# Side-chain replacements in an antibody Fv against a Mop domain

A single phenylalanine is the only aromatic residue at the site examined here, on the surface of a Mop domain-containing protein. Its company is a mix of aliphatic, polar and charged side chains. All structures and binding effects below were computed, and experiments would be needed to confirm them.

Target sequence: MTIKAINVRNQFKGVIKEIVEGEVVSEIDVQTASGIVTSVITTRSVRDLELRVGSEVIAFVKSTEVSIAKL

Starting Fv: VH: QVHLVQSGAEVKEPGSSVTVSCKASGGNLRAYITSWVRQAPGQGLEWMGGISLLNDATTSAQRFQGRVTFTADESTTTVYMDLSSLRSDDTAVYYCARSPAVAELDDSEAYYGDLFSWGQGTLVTVSS VL: EIVMTQSPATLSLSSGERATLSCRASRSVDTALAWYQQKPGQAPRLLIYDASDRATGFSARFAGSGSGTEFTLTISSLQSEDSAIYYCQQYDYSSPLTFGQGTKVEIK

The two are predicted to dock like this:
């Protein structure tokens, strides 16, 4: 059996609605078809990717970070 | 949008190494992941790995681990692929190609996507 | 590794006909699937991404569909410039990039 580091990712296409910039980290709100998805990334990444309000992006979440609650 | 211009064709002896360069005109290396894909004569496409400056990460496909190295020079917006211990079945056209880089707060794997921009290809011929 | 299987190997049709190319993934790749067009002596060009989104510069004659493990590229009203090899490629985060073996489209 070949073992690979496989992580299923959840993807949400959207447009950046708001950027709350901090000195080290920034909060990014992405308007998606499923609502607002919020990400926290380094402020350096915001600069490196040239992210702005209105930028078209894909928000990703690792499957291990998705929580389930039964209704 | 961005042109990827690769170095010229190479003819190499078995056991030697080759370095293929991929220069991006007017691009930001950190916004993109550069993948390397090769195509042997008459064959399909094979992903070799790539480099992400945003994530400070390189990935090599298992088949090439120990033989391939990816580096970058941001001042010249150039990415390099070095393939060592060449043998005749390494004869192929080598392409660089780009996908969007993915930002995460923590140290993470580079996430490779669709290859929306391609270099023109570099033929590497390994003599028998 | 996710194995991508394309069919048919070669599709030979007349100008104006509809071409249907199939791509199967060995496990679900959701919609993380791209199609590439490659003409002789040229690099591949991105044609379809996210299973159904058409890349800039391609006619609406090209349409991608599918999700999970089964994907289809349709070329309506085949033109002579569509003669090429078409590759599907998965980019699921859970595994390395892998390509199908290609489908050659020929115009009679």
């Amino acid at each position: 059996m070949t073992i690979k580091a496989i992580n299923v990712r959840n993807q949400f296409k959207g447009v950046i609605k708001e950027i709350v910039e901090g000195e080290v980290v920034s909060e990014i709100d992405v308007q998606t078809a499923s609502g607002i998805v919020t990400s926290v990334i380094t402020t350096r990444s915001v600069r490196d990717l040239e992210l702005r309000v209105g930028s078209e992006v894909i928000a990703f979440v690792k499957s291990t970070e998705v929580s389930i609650a039964k209704l | 949008q961005v042109h990827l211009v690769q170095s010229g064709a190479e003819v190499k002896e078995p056991g030697s190494s080759v370095t293929v360069s991929c220069k991006a005109s007017g691009g930001n290396l950190r916004a993109y992941i550069t993948s390397w894909v090769r195509q042997a004569p008459g064959q399909g496409l094979e992903w070799m790995g790539g480099i992400s400056l945003l994530n400070d990460a390189t990935t090599s496909a298992q088949r090439f681990q120990g033989r391939v190295t990816f580096t970058a020079d941001e001042s010249t917006t150039t990415v390099y692929m070095d393939l060592s211990s060449l043998r005749s079945d390494d004869t192929a056209v080598y392409y660089c190609a780009r996908s969007p880089a993915v930002a995460e707060l923590d140290d993470s794997e580079a996430y490779y996507g669709d290859l929306f921009s391609w270099g023109q290809g570099t033929l590497v011929t390994v003599s028998s | 590794e996710i194995v991508m299987t394309q069919s048919p190997a070669t599709l030979s049709l007349s100008s104006g006909e509809r071409a249907t190319l199939s791509c199967r993934a060995s496990r679900s790749v959701d919609t993380a699937l791209a199609w590439y067009q490659q003409k002789p002596g040229q690099a591949p060009r991105l044609l379809i991404y996210d299973a159904s989104d058409r890349a800039t510069g391609f006619s609406a004659r090209f349409a991608g569909s599918g999700s999970g493990t089964e994907f289809t590229l349709t070329i309506s009203s085949l033109q002579s410039e569509d003669s090429a090899i078409y590759y599907c490629q998965q980019y699921d985060y859970s595994s390395p990039l892998t390509f199908g073996q290609g489908t050659k489209v020929e115009i009679k």

Heavy- and light-chain residues carry the prefixes H: and L:, and unprefixed residues belong to the target. Numbering runs sequentially along each chain. Each mutant was built on, and compared with, the current lead. At first this was the starting Fv, which could not be placed reliably on the target.

## H:Arg30Pro/H:Glu104Tyr/L:Ser94Leu

These replacements fell in CDR-H1, CDR-H3 and CDR-L3, at residues with no assignable contacts. With all three, predicted affinity decreased. The mutant had no reliable pose either, so contacts could not explain the loss.

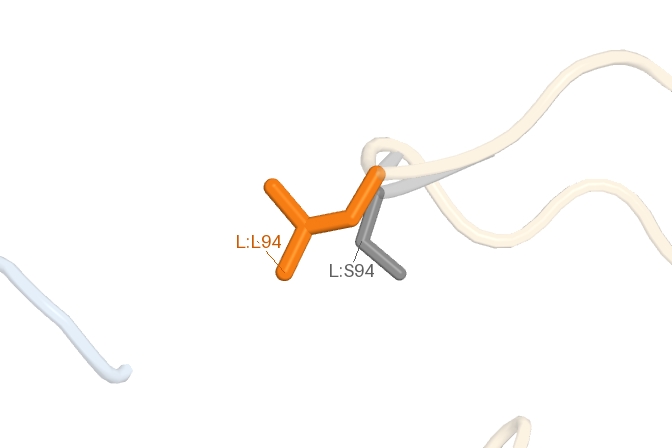
L:Ser94Leu, with the old binder laid onto the new pose and no target residue near enough to draw; close-ups show old side chains in gray, new ones in orange and target residues in blue. Only one of the repeated predictions is pictured each time, with dashes for its possible hydrogen bonds; the description keeps to bonds found in a majority of the models.

## H:Leu105Phe/H:Ser108Asp/L:Tyr93Ser

CDR-H3 received an aromatic ring and an acid, while CDR-L3 lost a ring. None of the old residues had known partners. The modelled interaction was essentially unaffected, and the pose stayed uncertain.

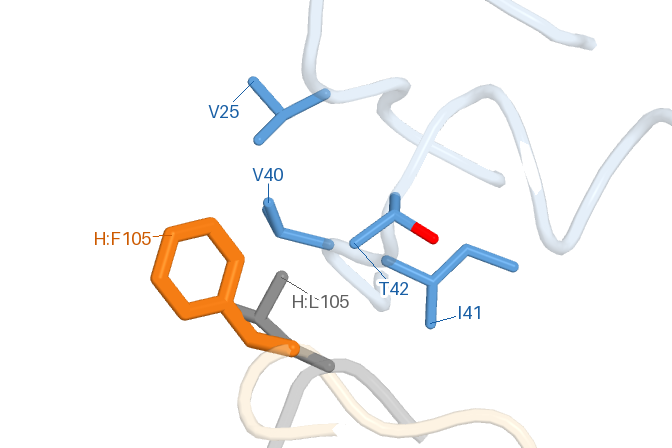
H:Leu105Phe with target Val25, Val40, Ile41 and Thr42.

## H:Asn28Ser/H:Val102Ile/L:Pro96Gly

This mutant shortened a polar CDR-H1 residue, lengthened an aliphatic one in CDR-H3 and removed a CDR-L3 proline, all without established contacts. The set left the binder neither more nor less potent in prediction. No dependable interface emerged.

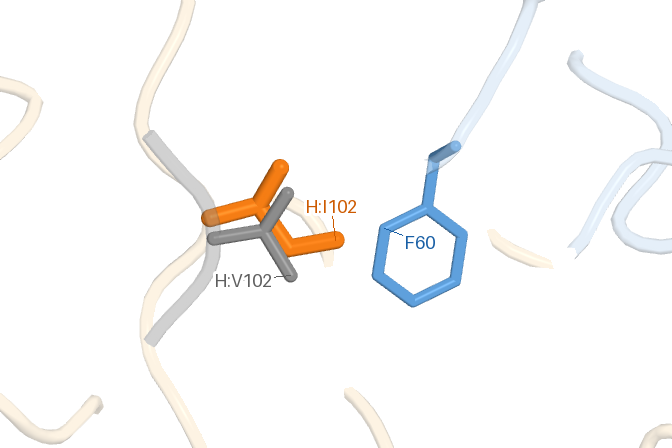
H:Val102Ile with target Phe60.

## H:Arg30His/H:Ala103Trp/L:Asp50Trp

Histidine entered CDR-H1, and tryptophans entered CDR-H3 and CDR-L2, where the old residues' partners were unknown. The model made this binder less sticky toward the target. Without a trustworthy pose, the cause remained open.

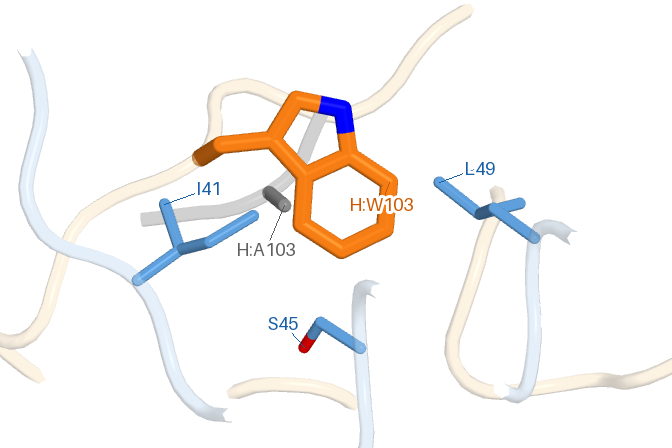
H:Ala103Trp with target Ile41, Ser45 and Leu49.

## H:Asn28Ser/H:Glu109Ser/L:Arg27Gln

Serine was tried again in CDR-H1, alongside removal of an acid from CDR-H3 and a base from CDR-L1. None had a defined contact. Predicted affinity stayed about level, and the placement was still unresolved.

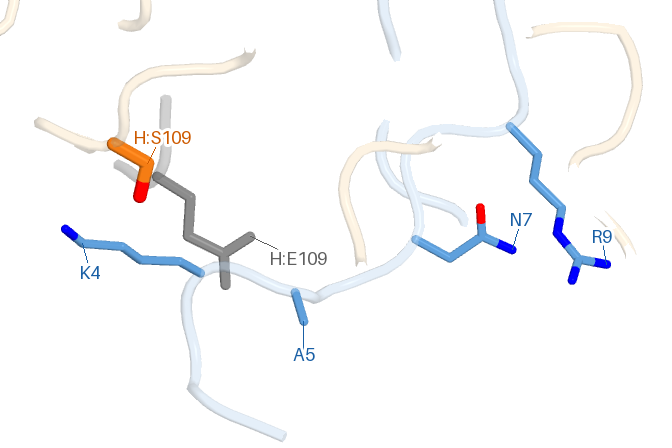
H:Glu109Ser with target Lys4, Ala5, Asn7 and Arg9.

## H:Glu104Ala/L:Arg27Met

Two charged residues with no assigned partners, in CDR-H3 and CDR-L1, became nonpolar. The computed interaction neither benefited nor suffered appreciably. The Fv again lacked a settled position.

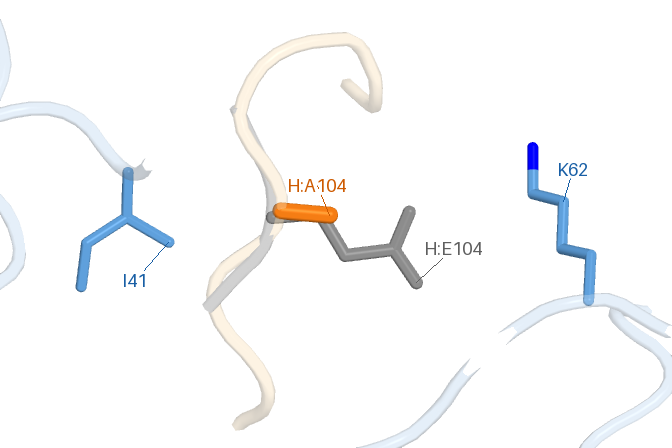
H:Glu104Ala with target Ile41 and Lys62.

## H:Leu105Asn/L:Tyr49Ile

A CDR-H3 leucine became polar and a framework tyrosine became aliphatic, neither having known contacts. The pair left the binder about as potent as the current lead in prediction. No new contacts could be trusted.

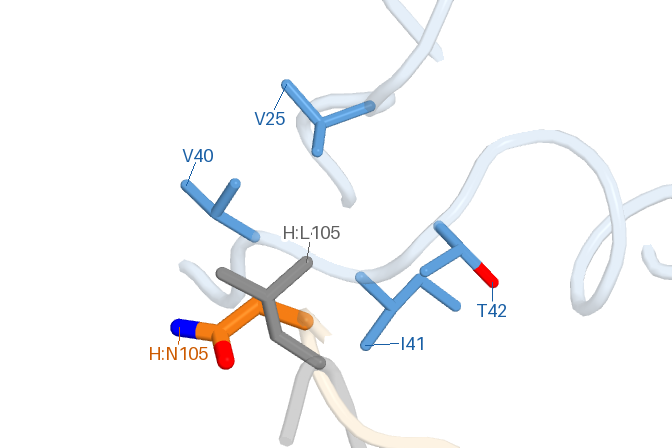
H:Leu105Asn with target Val25, Val40, Ile41 and Thr42.

## H:Val102Tyr/L:Ser95Ile

Larger side chains replaced two residues of undetermined contacts in CDR-H3 and CDR-L3. As modelled, the binder was hardly more or less sticky. The added bulk did not define a pose.

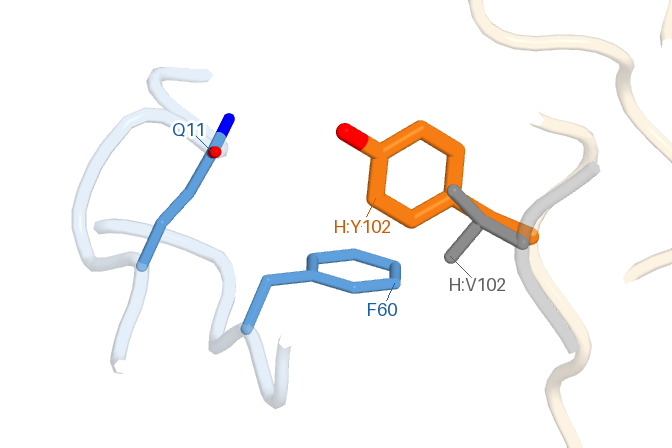
H:Val102Tyr with target Gln11 and Phe60.

## H:Ser108Asp/H:Glu109Met/L:Ser95Met

The acid in this stretch of CDR-H3 moved back one position, and both CDR3 loops gained a methionine. The old residues had no identifiable partners. Expected affinity stayed put, with the pose still in doubt.

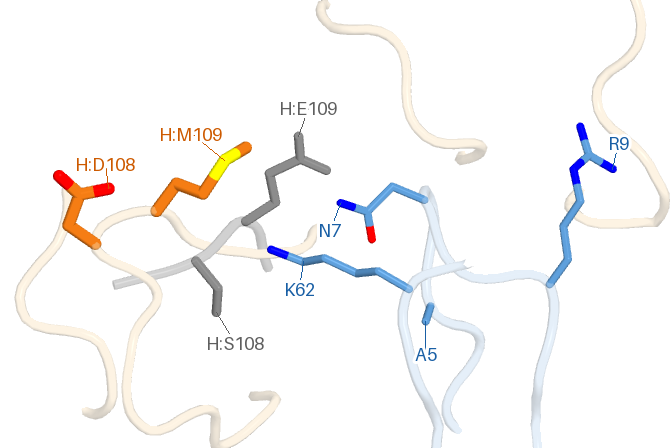
H:Glu109Met and H:Ser108Asp with target Ala5, Asn7, Arg9 and Lys62.

## L:Tyr49Trp/L:Asp50Ile/L:Ser94Lys

These replacements covered the framework edge, CDR-L2 and CDR-L3, again at residues without established contacts. The predicted interaction was largely unaffected, and no convincing placement appeared.

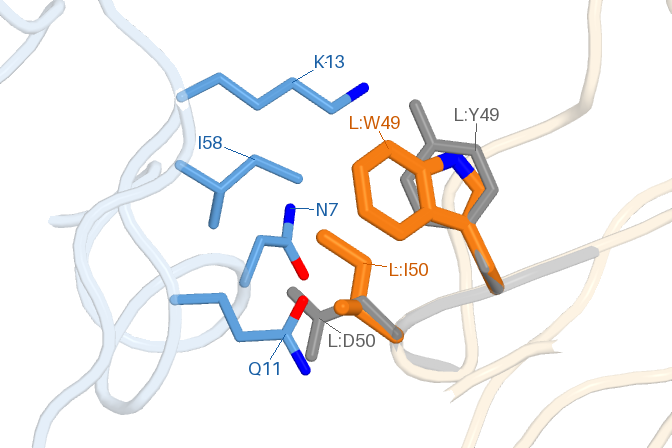
L:Asp50Ile and L:Tyr49Trp with target Asn7, Gln11, Lys13 and Ile58, the old binder laid onto the new pose.

## H:Arg30Lys/H:Glu104Arg

One replacement kept the positive charge in CDR-H1, and the other reversed a charge in CDR-H3. Neither old residue had a known partner. Computed potency was about the same and the pose remained uncertain, so the starting Fv was still the current lead.

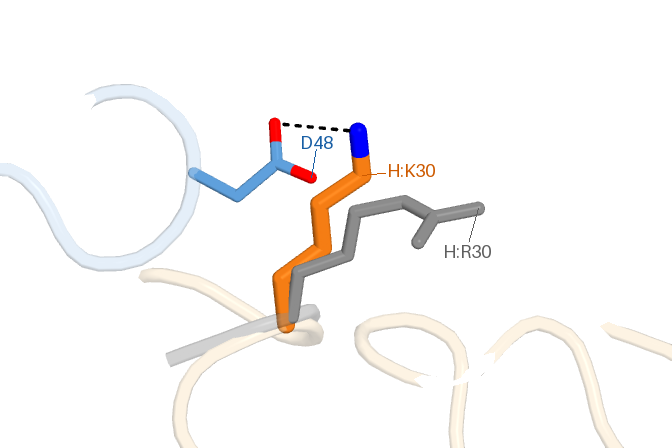
H:Arg30Lys with target Asp48.

## H:Glu109Asn/H:Ala110Val/L:Tyr93Asn

Asparagines replaced a CDR-H3 acid and a CDR-L3 aromatic, and a CDR-H3 alanine became valine. None of the old residues had assignable contacts. In the model, these replacements made the binder stickier, and the mutant became the current lead.

The Fv now had a credible pose. H:Asn109 grazed Lys62, L:Asn93 brushed Lys4, Ala5 and Ile6, and H:Val110 made no persistent contact. Such light contacts did not explain the gain. Earlier mutants had removed H:Glu109 or L:Tyr93 without benefit, so the particular new residues or their combination may have mattered. Valine, for instance, favors an extended backbone and could have helped shape the loop.

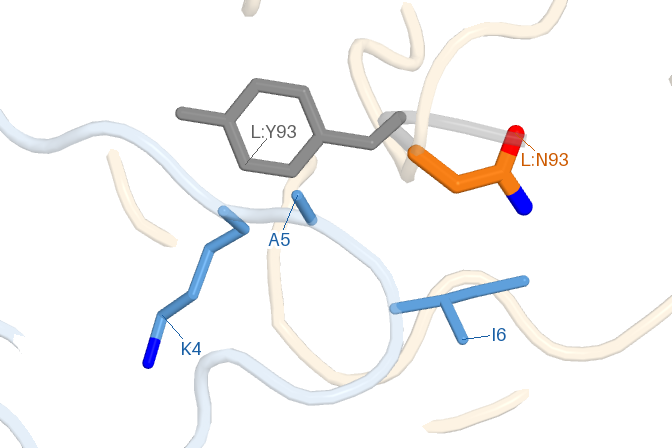
L:Tyr93Asn with target Lys4, Ala5 and Ile6, the old binder laid onto the new pose.

## H:Gly113Ser/H:Leu115Phe/L:Asp30Trp

The two CDR-H3 residues had no lasting target contact, while L:Asp30 in CDR-L1 formed a salt bridge with Arg9. With these replacements, predicted affinity increased, and all three were carried forward.

L:Trp30 lay against Val8 and Arg9, the pose shifted, and H:Tyr111 gained a hydrogen bond to Lys62. An indole can cover both a valine and the long arm of an arginine, which may have been worth more than the salt bridge. H:Ser113 and H:Phe115 stayed out of steady contact, but could have contributed through loop shape.

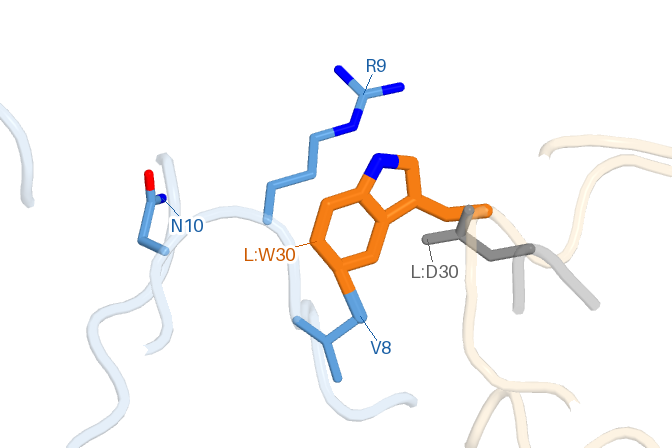
L:Asp30Trp with target Val8, Arg9 and Asn10.

## H:Arg30Thr/H:Thr59Phe/L:Ser94Val

H:Arg30 rested against Asp48 and formed a salt bridge with it. H:Thr59 in CDR-H2 contacted Ile3, and L:Ser94 skimmed Ile3 and Ala5. The modelled interaction suffered, and the current lead was retained.

H:Thr30 still reached Asp48 but could not pair with its charge. H:Phe59 only grazed Ile3 despite its size, and L:Val94 kept just a light contact with Ala5. H:Leu54 lost its contact with Asp48 and H:Tyr111 its bond to Lys62. New packing of H:Asn109 against Ile6 and H:Tyr112 against Ala5 evidently did not compensate. The missing salt bridge was a plausible cause, although it was not tested alone.

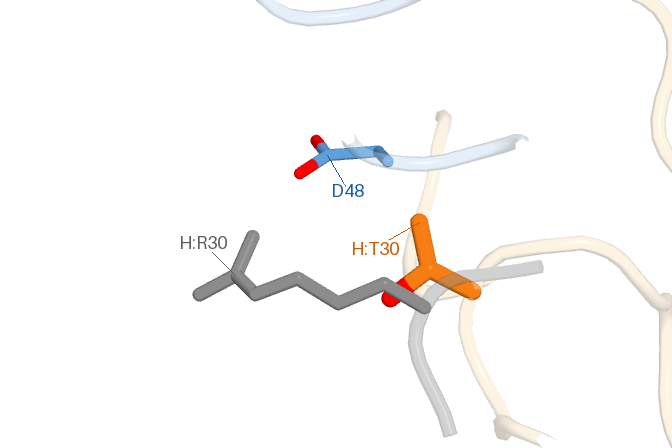
H:Arg30Thr with target Asp48.

## H:Leu54Arg/L:Ser95Leu

H:Leu54 in CDR-H2 sat against Ser45 and Asp48 on the target's helix, while L:Ser95 had no regular partner. The pair rendered the binder more potent in prediction and entered the current lead.

H:Arg54 hydrogen-bonded to Ser45, formed a salt bridge with Asp48 and leaned on Leu49. Arginine seemed well suited here, with a charged tip for the polar residues and an aliphatic stem for the leucine. L:Leu95 added packing against Lys4 and Ala5. Elsewhere, H:Asn55 met Met1, H:Asp107 bonded to Ser45, and H:Ser108 formed a backbone hydrogen bond with Thr2.

H:Arg30 lost its salt bridge, so Asp48 had effectively changed partners, and the bond from H:Tyr111 to Lys62 also disappeared. Either replacement could have driven the gain.

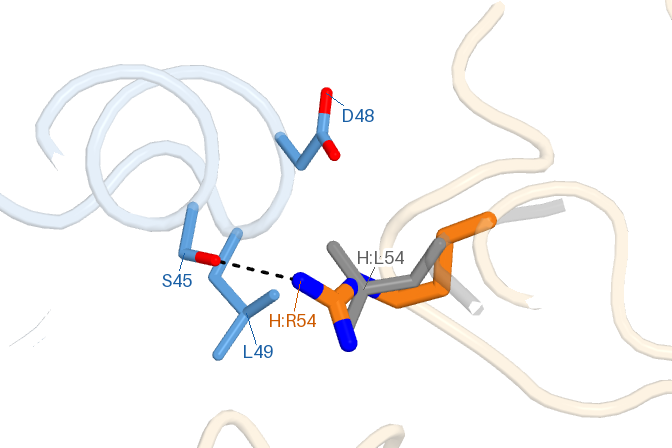
H:Leu54Arg with target Ser45, Asp48 and Leu49.

## H:Ala103Glu/L:Leu95Arg/L:Leu97Ser

H:Ala103 nestled against Ile41 and Leu49, L:Leu95 lay along Lys4 and Ala5, and L:Leu97 lightly touched Ala5. The computed binder became far less sticky, and the mutant was set aside.

It no longer had a reliable pose. Glutamate would have put a charge against two hydrophobic side chains, and arginine a positive charge near Lys4, while serine removed further nonpolar surface. Any of these could have been responsible. Tryptophan at H:103 had also appeared in a mutant predicted to be weaker, which was consistent with a preference for a small side chain there but did not establish it.

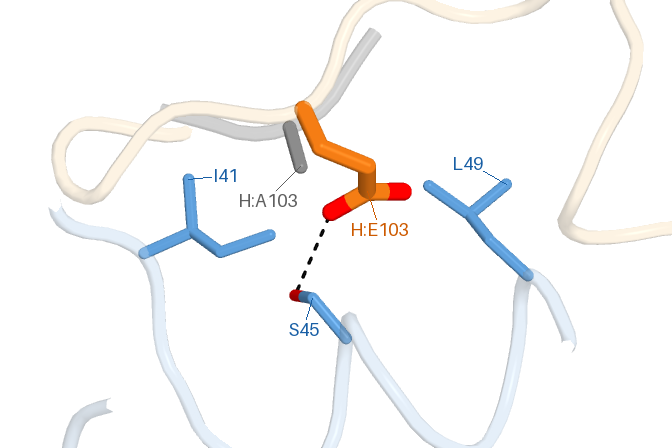
H:Ala103Glu with target Ile41, Ser45 and Leu49.

## H:Ser108Arg/L:Asp53Glu/L:Asp92Tyr

H:Ser108 bonded to Thr2 backbone to backbone. L:Asp53 in CDR-L2 contacted Lys13 and formed a salt bridge with it, and L:Asp92 in CDR-L3 touched and hydrogen-bonded to Asn7. With these replacements, predicted affinity rose greatly, giving a new current lead.

L:Tyr92 stayed against Asn7 and now hydrogen-bonded to Arg9, suggesting that its ring and hydroxyl could serve both residues. H:Arg108 kept the backbone bond, which needs no particular side chain. L:Glu53 lost the salt bridge and only brushed Lys13, which gained a hydrogen bond from L:Tyr49 instead. H:Asn109 bonded to Lys4 and H:Tyr111 reached Val8, while L:Ala32 left Asn7. The gain may have reflected this wider adjustment, and no single replacement could be credited.

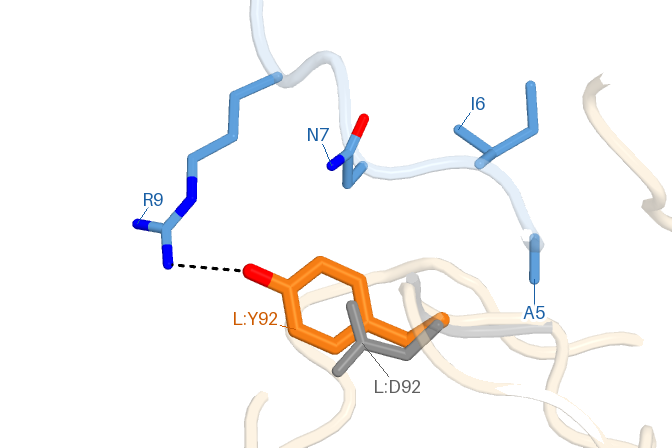
L:Asp92Tyr with target Ala5, Ile6, Asn7 and Arg9.

## H:Asn28Leu/H:Val102Ala

H:Asn28 lay against Glu50 and hydrogen-bonded to both that residue and the backbone of Asp48. H:Val102 contacted Phe60. The predicted interaction suffered, and neither replacement was kept.

H:Leu28 still touched Glu50 but could make neither hydrogen bond. H:Ala102 still met Phe60, as H:Tyr111 now did, while H:Arg54 lost Leu49. The missing polar bonds were a likely cause, though the smaller alanine may have contributed. Earlier replacements at these positions had been in neutral mutants, but those had no defined interface to disturb.

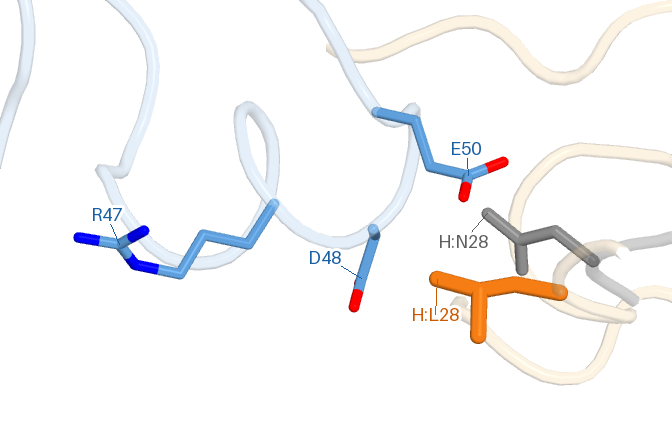
H:Asn28Leu with target Arg47, Asp48 and Glu50.

## The final design and what the target favors

The best design overall was the lead obtained with H:Ser108Arg/L:Asp53Glu/L:Asp92Tyr. It also carried H:Leu54Arg/H:Glu109Asn/H:Ala110Val/H:Gly113Ser/H:Leu115Phe and L:Asp30Trp/L:Tyr93Asn/L:Ser95Leu. It had a confidently modelled interface and was predicted to bind far better than the starting Fv.

Final Fv: VH: QVHLVQSGAEVKEPGSSVTVSCKASGGNLRAYITSWVRQAPGQGLEWMGGISLRNDATTSAQRFQGRVTFTADESTTTVYMDLSSLRSDDTAVYYCARSPAVAELDDRNVYYSDFFSWGQGTLVTVSS VL: EIVMTQSPATLSLSSGERATLSCRASRSVWTALAWYQQKPGQAPRLLIYDASERATGFSARFAGSGSGTEFTLTISSLQSEDSAIYYCQQYYNSLPLTFGQGTKVEIK

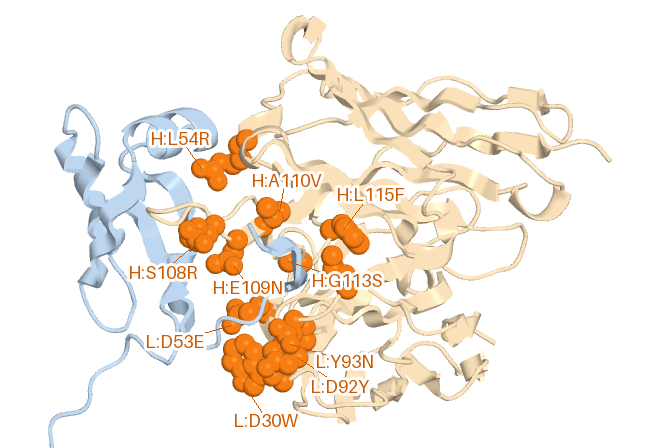
The whole final complex, with the target in pale blue, the binder in pale orange and side chains that differ from the start as orange spheres.

The predictions favored backbone pairing with the target's N-terminal strand, from Thr2 to Ile6. H:Arg108, H:Val110, H:Tyr112, L:Tyr91 and L:Asn93 supplied those hydrogen bonds, while nonpolar and aromatic side chains, including H:Val110, H:Tyr111, H:Tyr112 and L:Leu95, covered the strand. In the following loop, aromatics at L:30 and L:92 were favored near Asn7 and Arg9, in place of aspartates.

On the helix side, the predictions favored arginine at H:54 for Ser45 and Asp48, and a hydrogen-bonding residue such as asparagine at H:28 for Glu50 and the Asp48 backbone. The hydrophobic surface of Val40, Ile41, Leu49 and Phe60 was met by aliphatic residues at H:102, H:103 and H:105, with H:Glu104 pairing with Lys62 alongside.

The changes to avoid, each inferred from mutants with several replacements, were charge or bulk at H:103, positive charge at L:95, loss of hydrogen bonding at H:28, and leaving Asp48 without a basic partner.